User: The target is a 2OG-Fe(II) oxygenase from Massilia, possibly just one domain of it.

Target sequence: MFNPRPQMRYVAIPGHAPCVVVDDFLRDPHALVAQAVAAQAQFAVDPANYYPGPELDLGRDTSLRLDEFFIQHVRRALGAQRTVSVAARLALATLQPAELHPLQRLCHRDCAELAPGVGAAAAVVYLFDDARLGGTGFYRPTQGPEHTARVLRDAHAGRVSPGHADGYLSASNADFELLCAIPARFNRAIFYDGEIFHAAQIAAPALLHPDPARGRLTMNGFFRFRKRSA

Starting binder: MMTMEEVVELYKKMKKELKEYENGDPSSDEVDEFAADRGKLYRSSRDLIETNTFNDEELEYLDEISDLLIDGYNIIMDWYDRQ

Structure prediction before any mutation:
Amino acid sequence: MFNPRPQMRYVAIPGHAPCVVVDDFLRDPHALVAQAVAAQAQFAVDPANYYPGPELDLGRDTSLRLDEFFIQHVRRALGAQRTVSVAARLALATLQPAELHPLQRLCHRDCAELAPGVGAAAAVVYLFDDARLGGTGFYRPTQGPEHTARVLRDAHAGRVSPGHADGYLSASNADFELLCAIPARFNRAIFYDGEIFHAAQIAAPALLHPDPARGRLTMNGFFRFRKRSA
Amino acid sequence: MMTMEEVVELYKKMKKELKEYENGDPSSDEVDEFAADRGKLYRSSRDLIETNTFNDEELEYLDEISDLLIDGYNIIMDWYDRQ
């Protein structure tokens, strides 16, 4: 599945664990794109999450192979020890700004319901050639925790906060500061601490497309892990 | 599917072999068997984690297995690089 000699580097995220960037990640990334195209009808919107488009579960075998890479090459950078759970999905961003739920206009953290001593990590593998479809941005709140909580509650209640009316978050605003962004590149994987605010950097949503061969196709991994240093 | 006891026994076997191979020159057959055992250890430990609950001692073994998998991979790759 993986390139045995991937090109790895770390990108600093101020105040947080680094993002691990892995170029030439998959041995055959085109096979995965072809799989997405062949399974296009099986992609579905998951009402339990706020991803702005349909997803396809890749199953246990794929998730375990992704976890093997994570434990071998990534976990020390993120302070991870034993993996508690892992999942892998294909995801295709398709929603135009006017279709976005208020929560889909914000950055988010993957830390809901984490048990004590358990961390979250995520992986994103970009499976598209057009970098204008966008990479991933990392953010911090600009104001205190009460303000950020209010922004999130309003979005849950269906209200669009000022400064988020135009659509996808892709730059600093009054609520969130962009700390860094990782550009998309075909067959690039990024691994990062899921407890950092993050969002897809969809600055040109007009380029989004429902065809997996033309759109913003990613493979997304989701990890829960026992934190090192107990 | 392996039991927790069987997984712990495989871990102990591999931990001993890891120490021997760090300071020795194992045969190609020994390294191939160790690599196969590493794959089996990983998959069997994942099977257990997904289907069971554990006491503190068992959780410590699962954490130690997680560390051995890294060290085991590194020994295998270092050996192949020397050939």

How does this minibinder sit?

Advisor: Its second and third helices lie against an arginine-rich patch of target helix and strand. From the second, Tyr42 rests on the target's Leu64 and Ile71, while Asp47 and Glu50 pair with its Arg60. From the third, Asp63 and Asp67 reach the target's Arg82, Arg75 and Arg228. All structures and outcomes here are model predictions, with no experimental test behind them.

User: The first round is Y42P + L59M. Tyr42 packs against the target's Leu64, Glu68 and Ile71 and hydrogen-bonds to its Asp67 and Leu64 backbone. Leu59 grazes target Arg82. What happens?

Advisor: The variant is predicted to bind far more weakly, with no reliable placement. Proline removes the ring and hydroxyl and tends to disrupt helices, so it is the likelier cause, though Met59 may contribute.

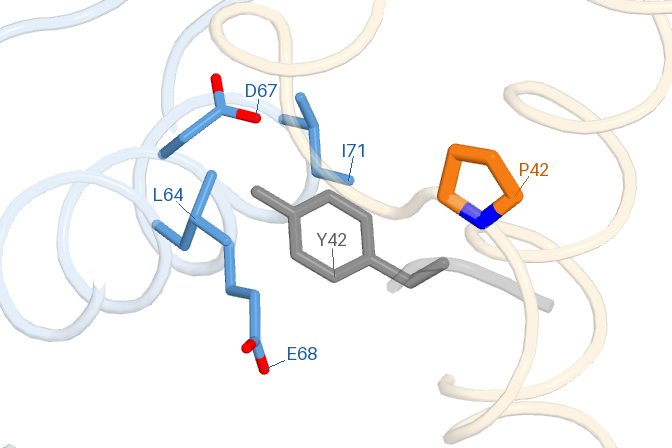
Y42P laid onto the earlier pose, with the old side chain gray, the new one orange and target Leu64, Asp67, Glu68 and Ile71 blue. The close-ups each come from a single predicted structure, whose polar contacts are dashed; a bond that most other predictions lack is treated as absent in the text.

User: What about Y42N + S66D? Besides Tyr42, this replaces Ser66, which hydrogen-bonds to target Arg75 and touches Arg82.

Advisor: Predicted binding is again much weaker, and the pose is uncertain. Aspartate might seem suited to nearby arginines, but asparagine probably cannot cover the surface tyrosine does. Their effects can't be separated.

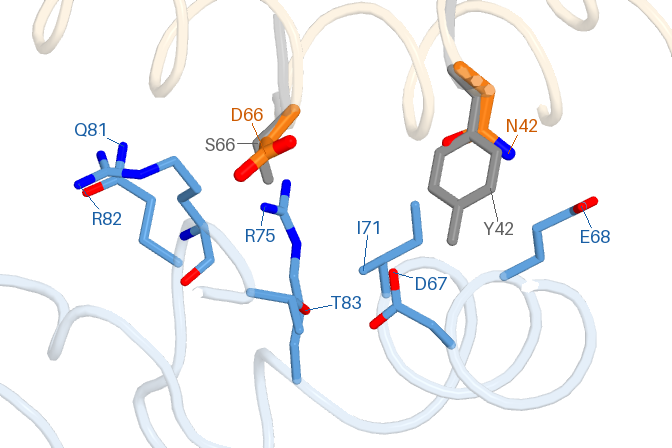
Y42N + S66D laid onto the earlier pose, near target Asp67, Ile71, Arg75 and Arg82.

User: And R46H + D47E? Arg46 lies on target Leu64 and hydrogen-bonds to the backbone of Thr83 and Val84. Asp47 pairs with target Arg60.

Advisor: This is predicted to bind far more weakly, without a dependable pose. Glutamate keeps the charge, so I suspect histidine, which may be too short to reach the strand's backbone.

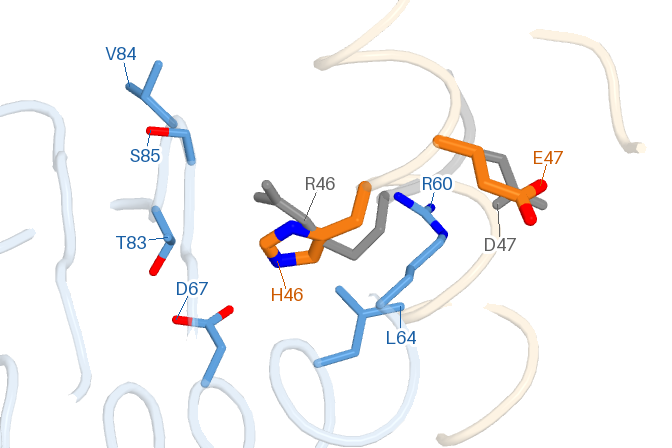
R46H + D47E beside target Arg60, Leu64, Thr83 and Val84.

User: Y42R + L62Q replaces the tyrosine on target Leu64 and Ile71, plus a leucine just brushing Arg82. How does it fare?

Advisor: The model predicts much weaker binding and cannot place the binder with confidence. Arginine could in principle pair with the target's Asp67 or Glu68, but may be a poor substitute for a rigid ring.

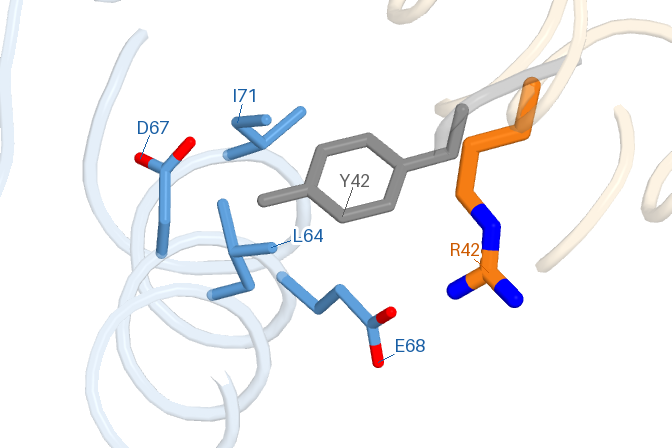
Y42R among target Leu64, Asp67, Glu68 and Ile71.

User: Next is E50P + L59R. Glu50 forms a salt bridge with target Arg60, and Leu59 sits at the fringe of Arg82.

Advisor: It is predicted to bind far more weakly, and no convincing pose emerges. Proline removes the acid and may distort the helix, while Arg59 brings positive charge toward a target arginine. Either could matter.

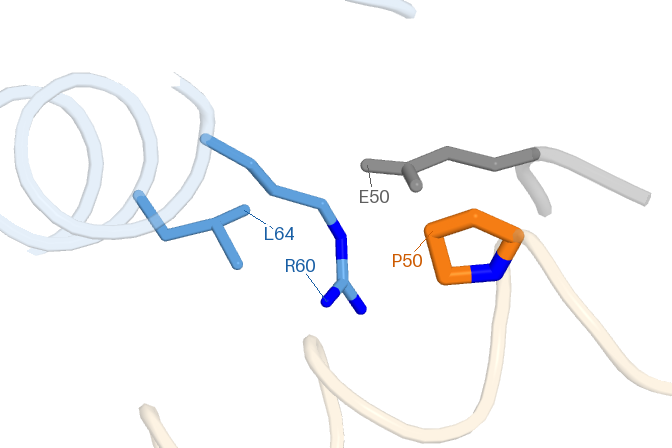
E50P near target Arg60 and Leu64.

User: What of S66T + Y73H? Ser66 contacts target Arg75 and Arg82, and Tyr73 leans on target Gln72.

Advisor: This pair is predicted to bind more tightly and becomes the working design. Thr66 packs against Arg75 without serine's hydrogen bonds, and His73 stays on Gln72. The binder's Asp67 loses target Arg228, and its Leu69 leaves Ile71. These contacts don't explain the gain.

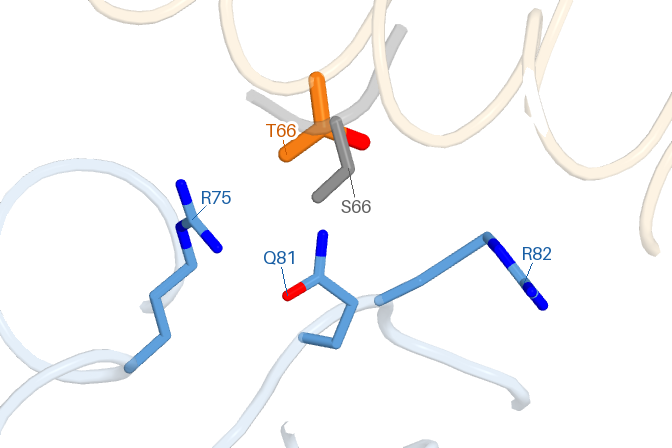
S66T beside target Arg75, Gln81 and Arg82.

User: From there, L59E + T66Y. Leu59 hardly reaches target Arg82, and Thr66 rests on Arg75.

Advisor: Tighter binding is predicted, so both changes carry forward. Glu59 forms a salt bridge with Arg82, and Tyr66 spreads across the target's Ile71, Arg82 and Thr83. The binder's Leu62 now packs on Arg82, and its Asp63 pairs with Arg226. Better charge matching and a larger buried surface may both help.

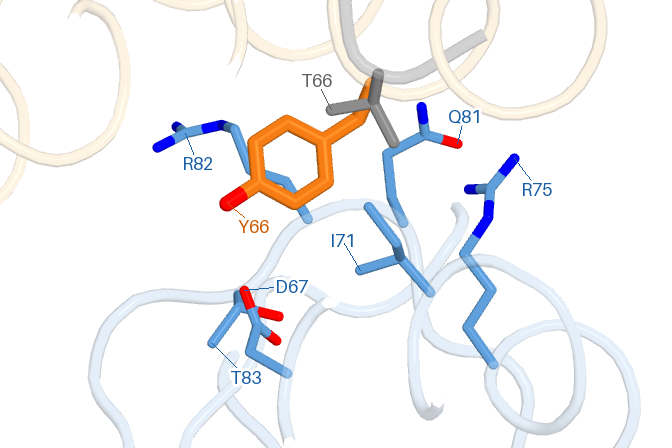
T66Y with target Ile71, Arg75, Arg82 and Thr83.

User: How about R38Y + E50L? Arg38 skims target Glu68 and Gln72, while Glu50 pairs with Arg60.

Advisor: Against the working design, it is predicted to bind far more weakly, with no trustworthy pose. Leucine suits a helix but cannot balance Arg60's charge, which suggests the acid matters, although Tyr38 could share the blame.

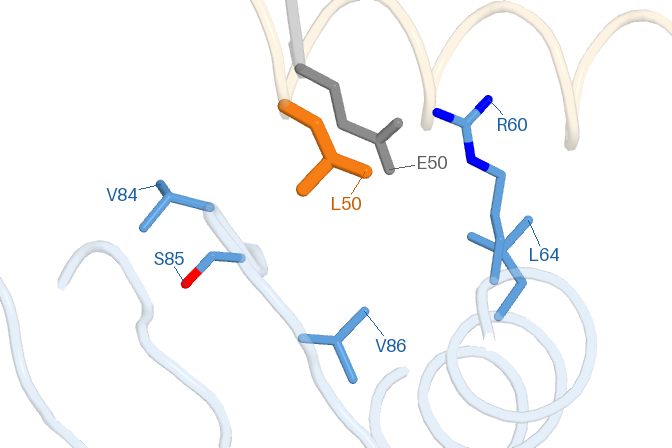
E50L near target Arg60, Leu64 and Val84.

User: R38Q + Y42F changes that lightly touching arginine, along with the tyrosine that hydrogen-bonds to target Asp67 and the Leu64 backbone. The result?

Advisor: Predicted binding is much weaker. Phe42 packs against the target's Leu64, Asp67, Glu68 and Ile71 but makes no hydrogen bonds, and Gln38 finds no lasting partner. The hydroxyl therefore looks important, though the change at 38 clouds that inference.

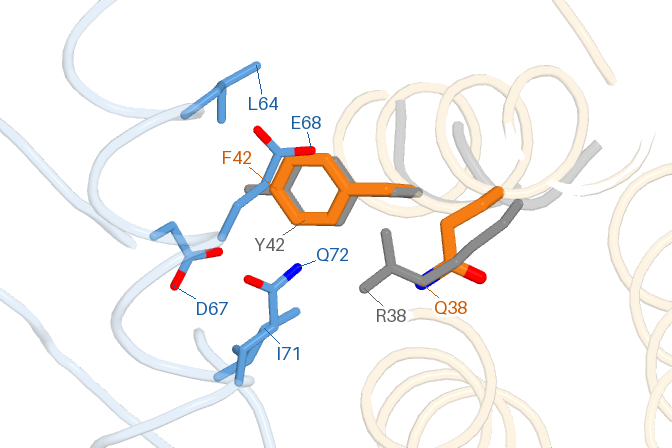
R38Q + Y42F facing target Leu64, Asp67, Glu68, Ile71 and Gln72.

User: What does L62Q do alone? Leu62 now lies against target Arg82.

Advisor: It is predicted to bind more weakly. Gln62 keeps the contact, but a polar amide is probably a poorer cover than leucine for the hydrocarbon stem of that arginine.

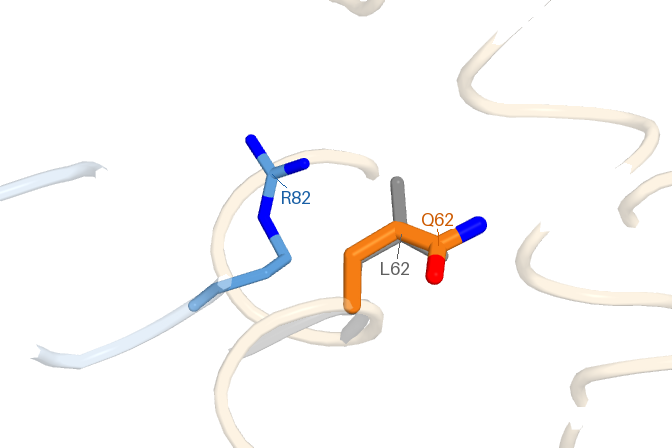
L62Q next to target Arg82.

User: Then E50Q + Y66M. Glu50 pairs with target Arg60, and Tyr66 covers Ile71, Arg82 and Thr83.

Advisor: The prediction is far weaker binding, with the placement unresolved. Glutamine keeps glutamate's shape without its charge, and methionine lacks the flat ring. The result fits a need for an acid at 50, but either loss could be responsible.

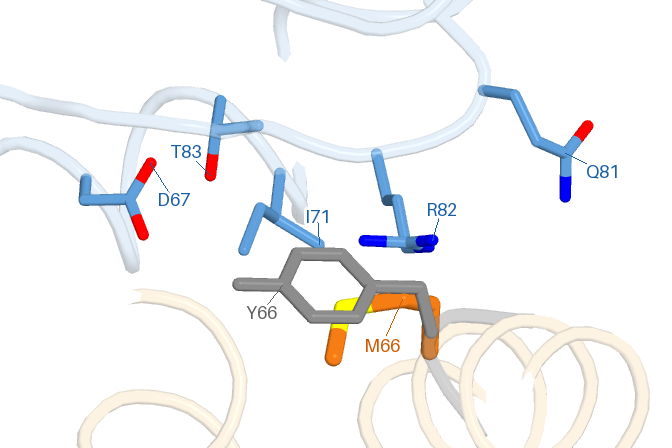
Y66M near target Ile71, Arg82 and Thr83.

User: And D47I + E59L? These acids form salt bridges with target Arg60 and Arg82, respectively.

Advisor: This variant is predicted to bind much more weakly. Ile47 and Leu59 only graze those arginines, and the binder's Arg43 loses its contacts with target Asp61 and Leu64. Giving up charge pairing on both helices is the likely cost.

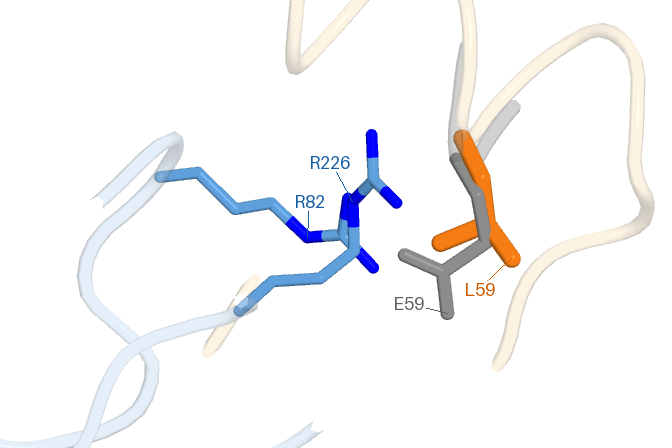
E59L beside target Arg82 and Arg226.

User: What about R43K? Arg43 pairs with target Asp61 and packs on Leu64, but sits near the positive Arg60 and Arg65.

Advisor: It is predicted to bind about as tightly, and the working design keeps arginine. Lys43 makes only glancing contact with Arg60. Perhaps the lost attraction and the relieved repulsion cancel.

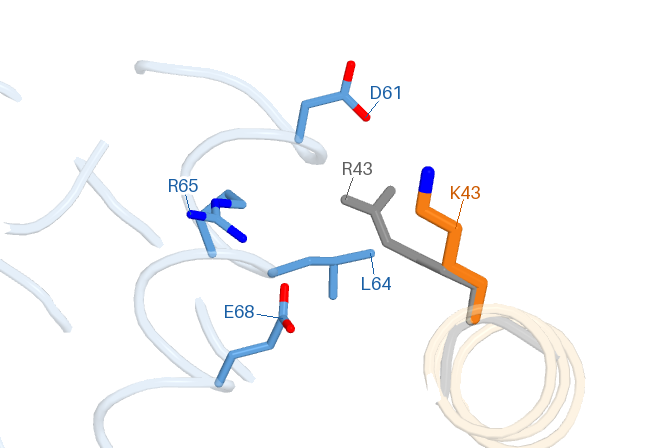
R43K near target Asp61, Leu64 and Arg65.

User: Next comes I70E. Ile70 packs against target Ile71, Gln72 and Arg75.

Advisor: This is predicted to bind far more tightly and joins the working design. Glu70 forms salt bridges with the target's Arg75 and Arg76, and a hydrogen bond involving backbone links it to Gln72. With those positive charges so close, an acid apparently offers more than hydrophobic packing.

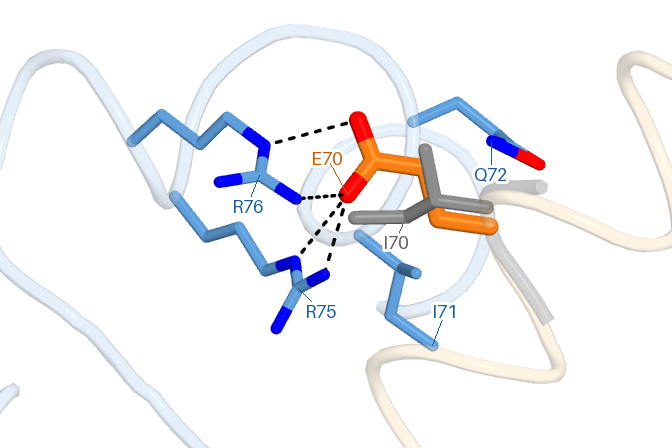
I70E among target Ile71, Gln72, Arg75 and Arg76.

User: How does Y42K + E59A do? Tyr42 still sits among target Leu64, Asp67, Glu68 and Ile71, and Glu59 now pairs with both Arg82 and Arg226.

Advisor: Much weaker binding is predicted. Lys42 keeps the hydrogen bond to Leu64's backbone and pairs with Glu68, but leaves the target's Asp67 and Ile71. Ala59 has only a backbone hydrogen bond with Arg82. The new salt bridge seemingly cannot repay the loss of both ring and acid.

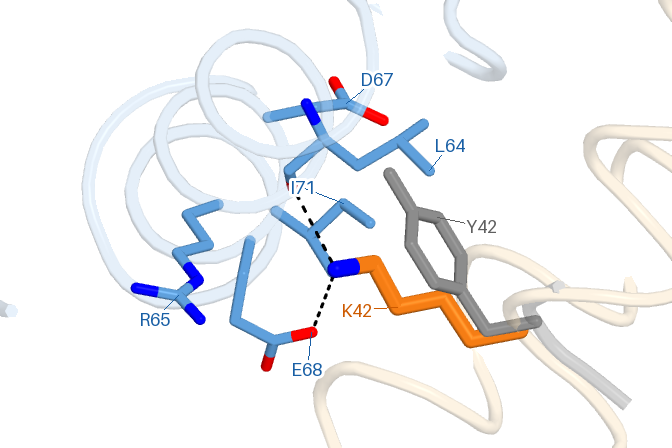
Y42K with target Leu64, Asp67, Glu68 and Ile71.

User: H73Y restores the starting residue where the binder's His73 rests on target Gln72. What follows?

Advisor: Predicted binding is essentially unchanged, and histidine stays. Tyr73 touches Gln72 and the target's own His73, while the binder's Glu70 loses its hydrogen bond with Gln72. Either ring seems to serve, hinting that the earlier gain from S66T + Y73H owed more to threonine.

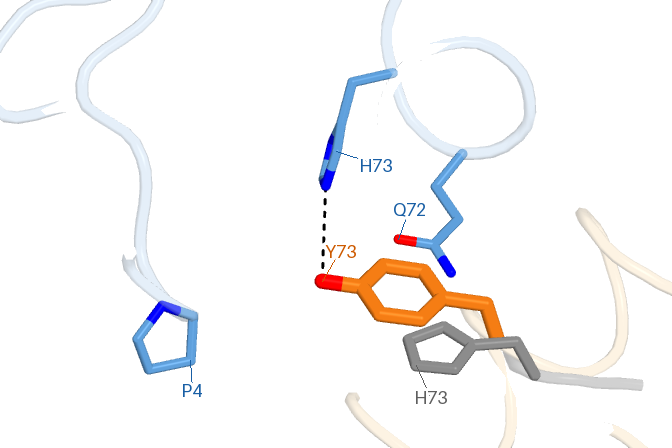
H73Y beside target Pro4, Gln72 and His73.

User: And D47P + E70L? Asp47 pairs with target Arg60, and Glu70 with Arg75 and Arg76.

Advisor: The pair is predicted to bind far more weakly. Pro47 scarcely meets Arg60, and Leu70 merely packs against Gln72. Losing those salt bridges probably explains much of it, and proline may also strain the helix.

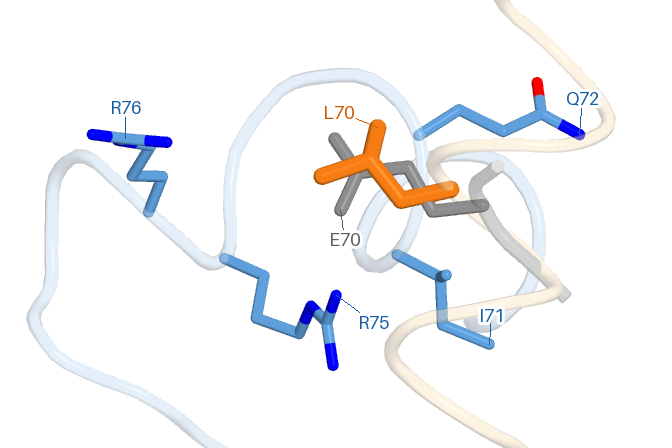
E70L near target Gln72, Arg75 and Arg76.

User: Which design is best overall, and what does this target want?

Advisor: The best carries L59E + S66Y + I70E + Y73H. It is predicted to bind far more tightly than the start, with a confidently modelled interface.

Final binder: MMTMEEVVELYKKMKKELKEYENGDPSSDEVDEFAADRGKLYRSSRDLIETNTFNDEEEEYLDEIYDLLEDGHNIIMDWYDRQ

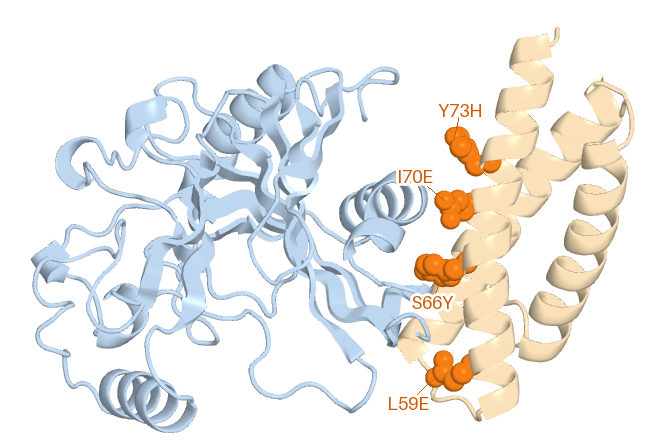
The final complex, with the target pale blue, the binder pale orange and side chains that differ from the start as orange spheres.

The predictions favor acids facing the target's arginines. The clearest case is the binder's Glu70, against Arg75 and Arg76. Asp47 and Glu50 meet Arg60, and Glu59 meets Arg82 and Arg226, though these were only changed in pairs. The binder's Asp63 and Asp67 fit the pattern but were never varied.

Between the charges, the predictions favor Tyr42, with both ring and hydroxyl, over the target's Leu64, Asp67 and Ile71. They also favor Tyr66 across Ile71, Arg82 and Thr83, a hydrophobic Leu62 against Arg82, and a long Arg46 reaching the strand's backbone. Apart from Leu62, that evidence also comes from paired changes. Binder position 43 tolerates lysine, and 73 takes either histidine or tyrosine.

They argue against replacing Tyr42, putting proline in the second helix, or swapping the arginine-facing acids for uncharged side chains.